# Mutating a minibinder against the TM6 K-box domain

The target is the K-box domain of the Agamous-like MADS-box protein TM6 from Vitis vinifera.

Target sequence: YERMQENLRKLKEINNKLRREIRQRMGEDLGDLSIEDLRGLEQKMDASLGLVRERKYHVIKTQTETYRKKVRNLEEQHGNLLLNFEAKCDD

Starting binder: SRALLKSYKAGFKAFANTIADLIAAMQQSIADEDPGDDKERAELEEILDRAQKLGAKAHRLIKAMIKRLKAKVLAETGEAVPDDDDLNN

Predicted complex (target, then binder):
């Protein structure tokens, strides 16, 4: 119980330290941000979202083409089986 | 012979399972992917429809081929092959 309370206090202290570091970096930027700086941040965020979207699209496209090739190969195997079956029927 | 029939049944089962596994994989991908645009989803659904139609065609063909192989075994050996483990519905 006391060990858990000490661990919680340590975790809270680490969290508070991280929050201060983030606030310091963000607060300095936000306090001094001009309209030009805000536009730059917006453009950076838009570019990051565009990269994530393009990566998702590329993954989906690659996966779809893989499925297309696999289905086509299986369709060809079925066609070969059908031809073999029909040839034996014509004997 | 019966050994040859068992080998063909194993191969046909593997082919059918490959189609079924591919269908399941595509269905899972559609369910898991929060979308690309509607065109990409429609394309994958079209490919899935092709795989499902192929599965139906393959099932009918395999059933017919197994029936023919059983008849050939009967003609060659005089012994009928039981139906208990084929793809028959």
């Amino acid at each position: 119980y006391e060990r858990m309370q000490e661990n919680l206090r340590k975790l809270k202290e680490i969290n508070n330290k991280l929050r201060r570091e983030i606030r310091q970096r963000m607060g300095e930027d936000l306090g001094d941000l001009s309209i030009e700086d805000l536009r730059g941040l917006e453009q950076k965020m838009d570019a990051s979202l565009g990269l994530v979207r393009e990566r998702k699209y590329h993954v989906i496209k690659t996966q779809t083409e893989t499925y297309r090739k696999k289905v086509r190969n299986l369709e060809e195997q079925h066609g070969n089986l059908l031809l073999n079956f029909e040839a034996k029927c014509d004997d | 012979s019966r050994a040859l029939l068992k080998s063909y049944k194993a191969g046909f089962k593997a082919f059918a399972n490959t189609i079924a596994d591919l269908i399941a994989a595509m269905q899972q991908s559609i369910a898991d992917e929060d979308p690309g645009d509607d065109k990409e989803r429609a394309e994958l659904e079209e490919i899935l429809d092709r795989a499902q139609k192929l599965g139906a065609k393959a099932h009918r063909l395999i059933k017919a081929m197994i029936k023919r192989l059983k008849a050939k075994v009967l003609a060659e050996t005089g012994e009928a092959v039981p139906d208990d483990d084929d793809l028959n519905n």

All structures and outcomes here are computed, not measured, so real binding may differ.

## K57->Y

K57, on the binder's second helix, rests against target H78. Does predicted binding rise when it becomes tyrosine?

No, it falls. The mutant cannot be placed reliably on the target, so there are no contacts to explain why. A rigid ring may fit here less easily than flexible lysine.

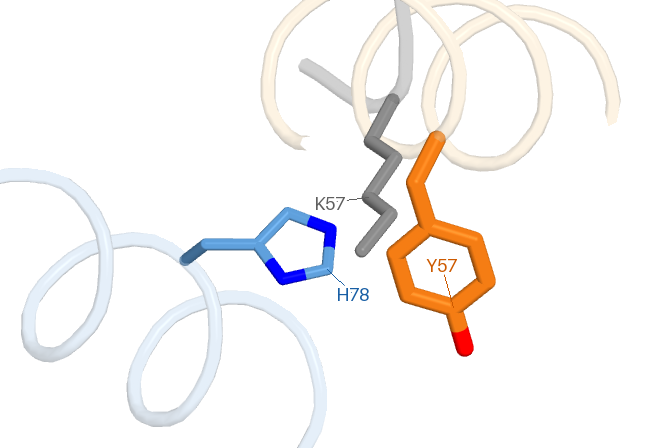
K57->Y beside target H78, with the old side chain gray, the new one orange and target residues blue. Only one of the repeated predictions is pictured each time, with dashes for its possible hydrogen bonds; the text follows the consensus of the predictions, so the two can differ.

## A58->Y

The binder's next residue, A58, only grazes target H78. With tyrosine there, how well does this binder bind?

Probably less well than before. Again no trustworthy arrangement emerges, possibly because a large ring needs more room than this site offers. The starting design remains the running best.

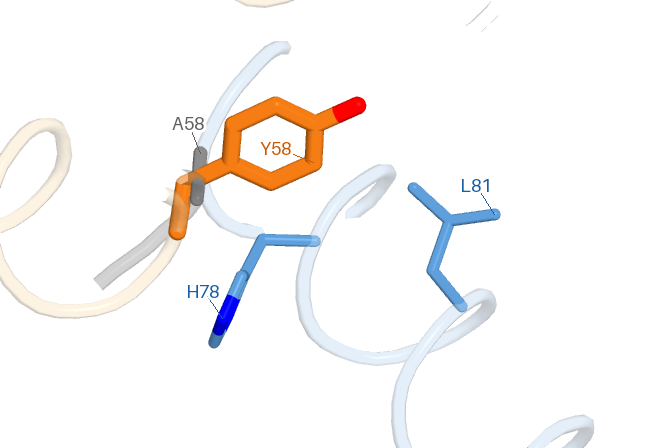
A58->Y with target H78 and L81.

## I62->D

Binder I62, also on the second helix, has no consistent contact with the target. Is the aspartate mutant a stronger or weaker binder than the running best?

Stronger, the prediction says, and I62->D is carried forward. D62 has no consistent contact either, but binder L4 and S7 now meet target F85, and L4 also reaches target K88. Binder F15 and L54 give up some packing. The benefit seems indirect: exchanging a hydrophobic side chain for a charged one may shift how the helices sit.

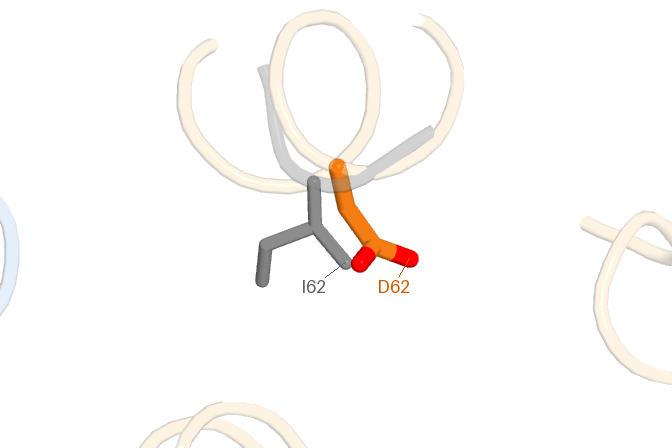
I62->D, with the old binder overlaid on the new pose and no target residue near enough to draw.

## Y8->F/F15->E

On the binder's first helix, Y8 lies against target L81 and F85, and F15 against target L74 and H78. Does predicted binding rise with phenylalanine at 8 and glutamate at 15?

No, it falls. Binder F8 touches target N84, F85 and K88, while binder E15 hydrogen-bonds to target H78 and trades L74 for L81. A charge among leucines may cost more than the hydrogen bond repays, though neither mutation is tested alone.

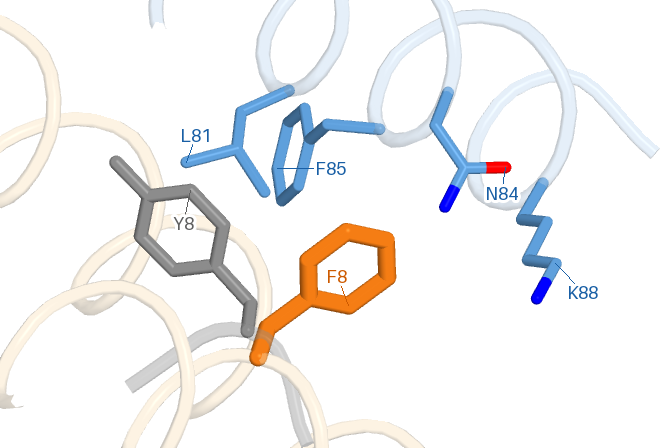
Y8->F among target L81, N84, F85 and K88.

## R50->K/L54->Y

On the second helix, binder R50 forms a salt bridge with target E75 but sits near the target's similarly charged R68. Binder L54 touches target L74 and E75. With lysine at 50 and tyrosine at 54, how well does the mutant bind?

Probably less well than the running best. Binder Y54 hydrogen-bonds to target H78 but leaves L74, and binder K50 finds no lasting partner. Losing the salt bridge, the leucine packing or both could explain the drop.

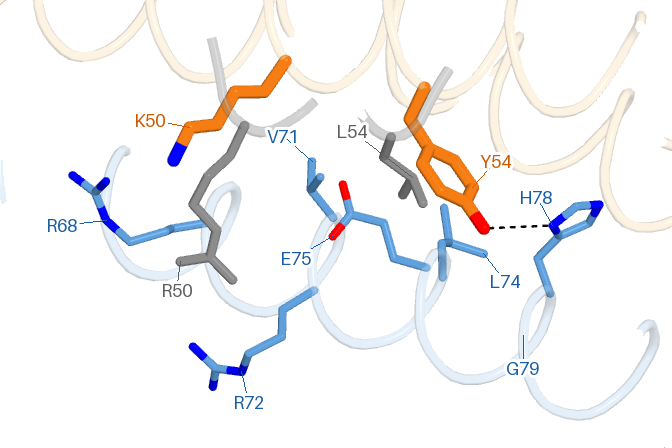
R50->K/L54->Y facing target R68, L74, E75 and H78.

## M65->K

Farther along that helix, binder M65 leans on target F85 and E86. Does lysine here make a stronger or weaker binder than the running best?

Much weaker, by prediction. K65 keeps both neighbours and even adds a salt bridge to target E86, but binder L4 and S7 lose target F85, and binder Y8 loses target L81. This patch likely prefers nonpolar methionine, since a salt bridge does not always repay the cost of stripping water from a charge.

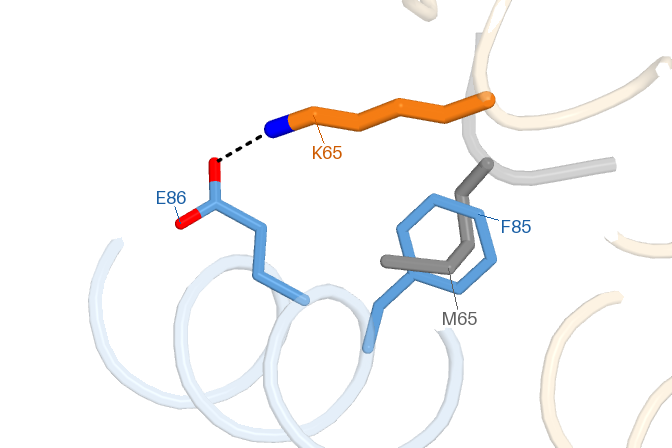
M65->K near target F85 and E86, with the old binder overlaid on the new pose.

## D37->T

In the loop between the binder's helices, D37 makes a salt bridge to target K56 and a hydrogen bond to target Y57. Does computed binding rise with threonine instead?

No, it falls slightly. T37 still touches target Y57, but both polar links are gone, and this small, neutral side chain apparently offers little in exchange.

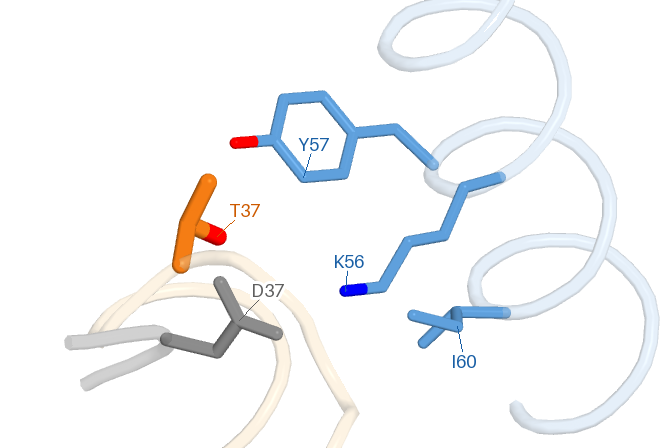
D37->T beside target K56, Y57 and I60.

## E33->L/E43->D

Binder E33, in the loop, has no regular target partner. Binder E43, on the second helix, touches target T64 and pairs with R68, close to the target's negative E65. With leucine at 33 and aspartate at 43, how well does this binder bind?

Probably a little better than before, and both mutations join the running best. Binder L33 settles against target I60, while the shorter D43 only brushes target T64, which binder L44 now contacts. The added hydrophobic packing may help, as may less repulsion from target E65, but the two mutations' effects cannot be separated.

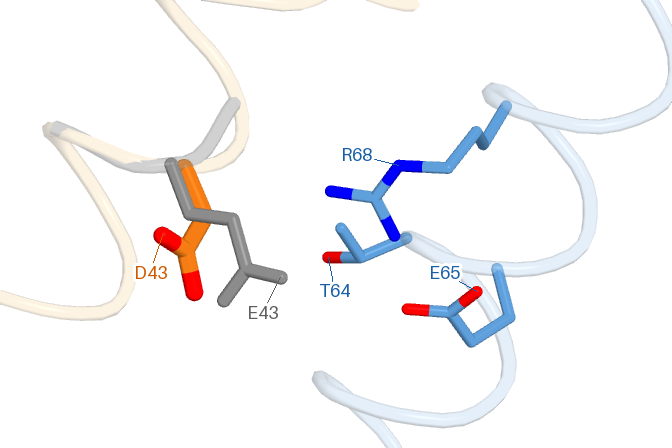
E43->D with target T64, E65 and R68.

## A31->K

Binder A31, late in the first helix, makes no lasting contact with the target. Is the lysine mutant stronger or weaker than the running best?

Neither: it is predicted to be about on par, and A31 stays. Binder K72 gains a salt bridge to target D91, but K31 itself engages nothing on the target, which likely explains the indifference.

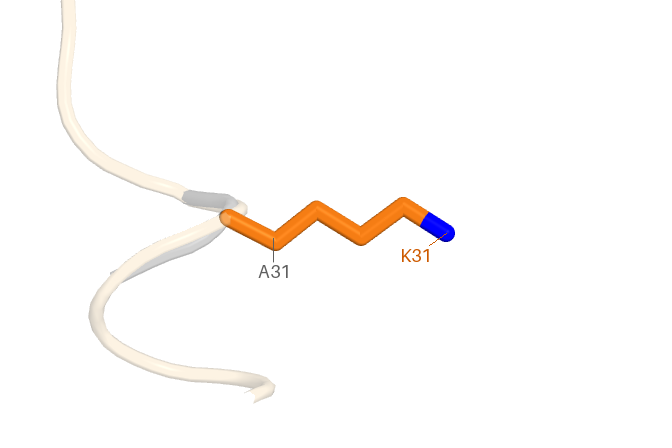
A31->K, with no target residue close enough to show.

## T18->G

Midway along the first helix, binder T18 sits against target L74. Does predicted binding rise when glycine takes its place?

No, it stays flat, so T18 is retained. G18 hardly reaches target L74, but binder L22 now does, perhaps making up for the missing side chain.

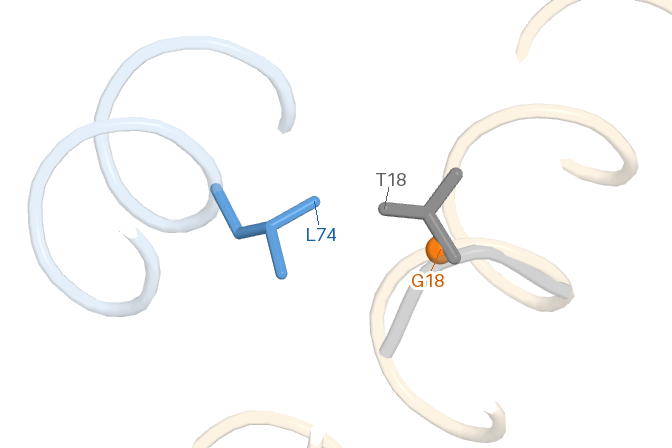
T18->G next to target L74.

## L61->Q

On the second helix, binder L61 contacts target H78 and L82. After a change to glutamine, how well does the design bind?

Probably about as well as before, and the mutation is not kept. Q61 holds the same two contacts, and binder D62 gains a hydrogen bond to target H78. The site seems to tolerate a neutral polar side chain of similar size.

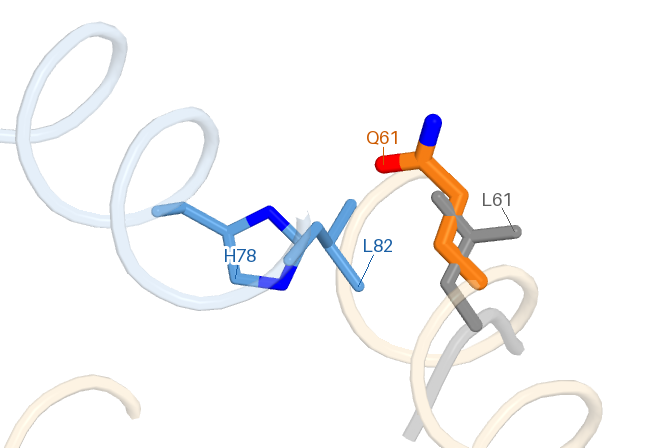
L61->Q with target H78 and L82.

## F15->T/M26->I

On the first helix, binder F15 touches target L74 and H78, and binder M26 touches target Y67. Do threonine at 15 and isoleucine at 26 give a stronger or weaker binder?

Neither, as modelled, and the running best stands. Binder T15 exchanges the ring's packing for a hydrogen bond to target Q77, while binder I26 keeps target Y67. An aromatic ring at 15 appears dispensable, at least in this pairing.

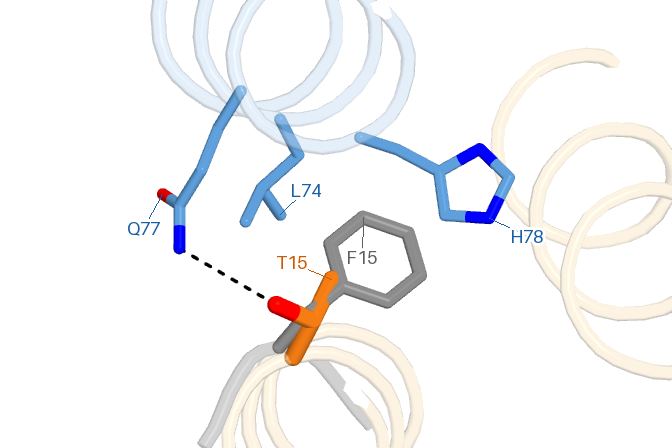
F15->T near target L74, Q77 and H78.

## D37->W

The binder's loop residue D37 still has its salt bridge to target K56 and hydrogen bond to target Y57. Does predicted binding rise with tryptophan there?

Yes, slightly, and this mutant becomes the running best. W37 spreads across target R53, K56, Y57 and I60. Like threonine, it gives up both polar links, but its broad ring probably covers enough surface to compensate. Even arginine and lysine offer carbon chains for a ring to lie against.

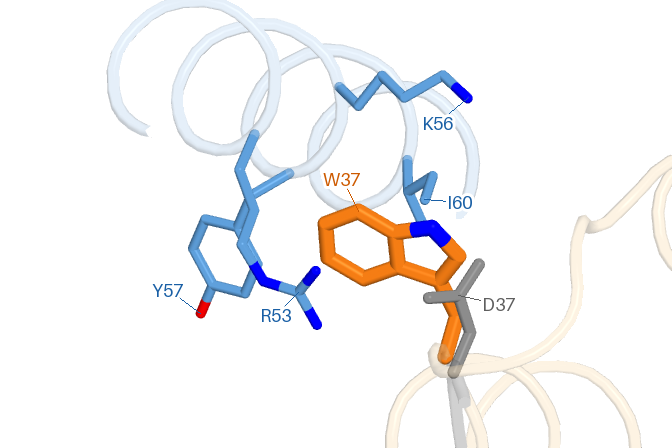
D37->W among target R53, K56, Y57 and I60.

## G11->W/F15->L

On the first helix, binder G11 just skims target L81, and binder F15 meets target L74 and H78. With tryptophan at 11 and leucine at 15, how well does this binder bind?

Probably about as well as before, so neither is adopted. Binder W11 rests on target L81, and binder L15 on target Q77 and H78. Meanwhile, target F85 loses binder L4 and S7 and picks up binder F12. Gains and losses may cancel.

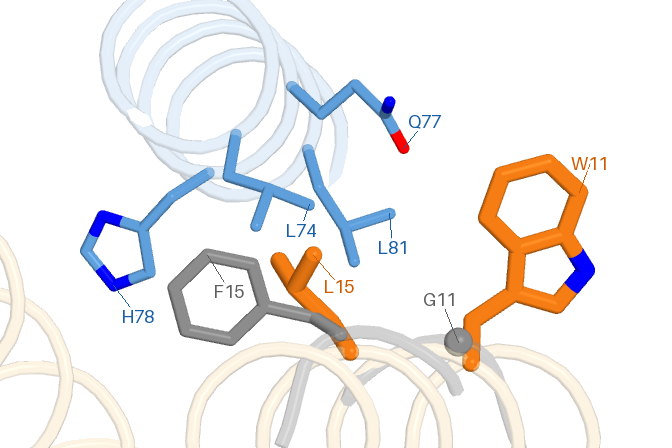
G11->W/F15->L facing target L74, Q77, H78 and L81.

## F15->E/A51->M

Binder F15 lies against target L74 and H78, and binder A51, on the second helix, against target V71. With glutamate at 15 and methionine at 51, is the mutant stronger or weaker than the running best?

Weaker, according to the prediction. Binder M51 reaches target V71 and L74, but binder E15 scarcely meets target H78 and L81. Both mutants carrying E15 fall behind, whereas those with threonine or leucine hold level. That suggests the charge is unwelcome, although a second mutation accompanies it each time.

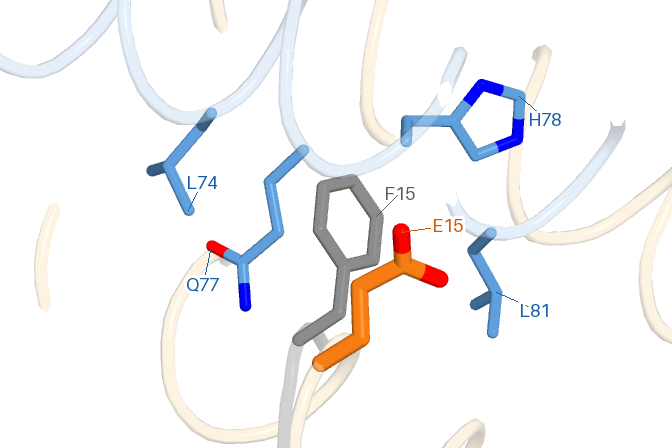
F15->E with target L74, Q77, H78 and L81.

## E33->L/D37->W/E43->D/I62->D

The best design overall carries these four mutations: SRALLKSYKAGFKAFANTIADLIAAMQQSIADLDPGWDKERADLEEILDRAQKLGAKAHRLDKAMIKRLKAKVLAETGEAVPDDDDLNN

It is predicted to bind far better than the starting design, with moderate confidence in the modelled interface.

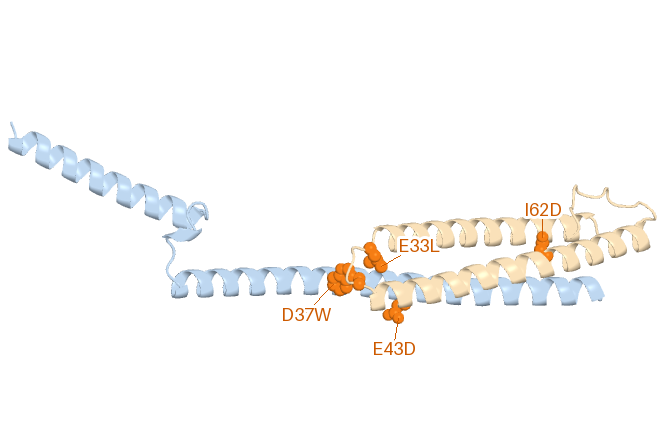
The whole final complex, with the target pale blue, the binder pale orange and side chains that differ from the start as orange spheres.

## What this target wants from a binder

The predictions favor a long, mostly hydrophobic face laid along the target helix. In the middle, binder L22, M26, L44, I47 and L54 cover target Y67, V71 and L74. Beside them, binder S29 hydrogen-bonds to target Q63 and Y67, and binder R50 pairs with target E75.

At one end, the predictions slightly favor large nonpolar loop residues near target I60: tryptophan at binder position 37 and, less certainly, leucine at 33, tested only with D43. At the other, binder L4, Y8 and M65 gather around target F85, and methionine is strongly preferred to lysine at 65. Aspartate at binder position 62 helps, apparently indirectly.

Binder positions 18, 31 and 61 tolerate the changes tried, and 15 accepts the uncharged ones. The predictions discourage tyrosine at 57 or 58, lysine at 65, the R50->K/L54->Y pair, probably glutamate at 15 and, mildly, threonine at 37. A new hydrogen bond or salt bridge is not enough to recommend a mutation when hydrophobic packing is lost along with it.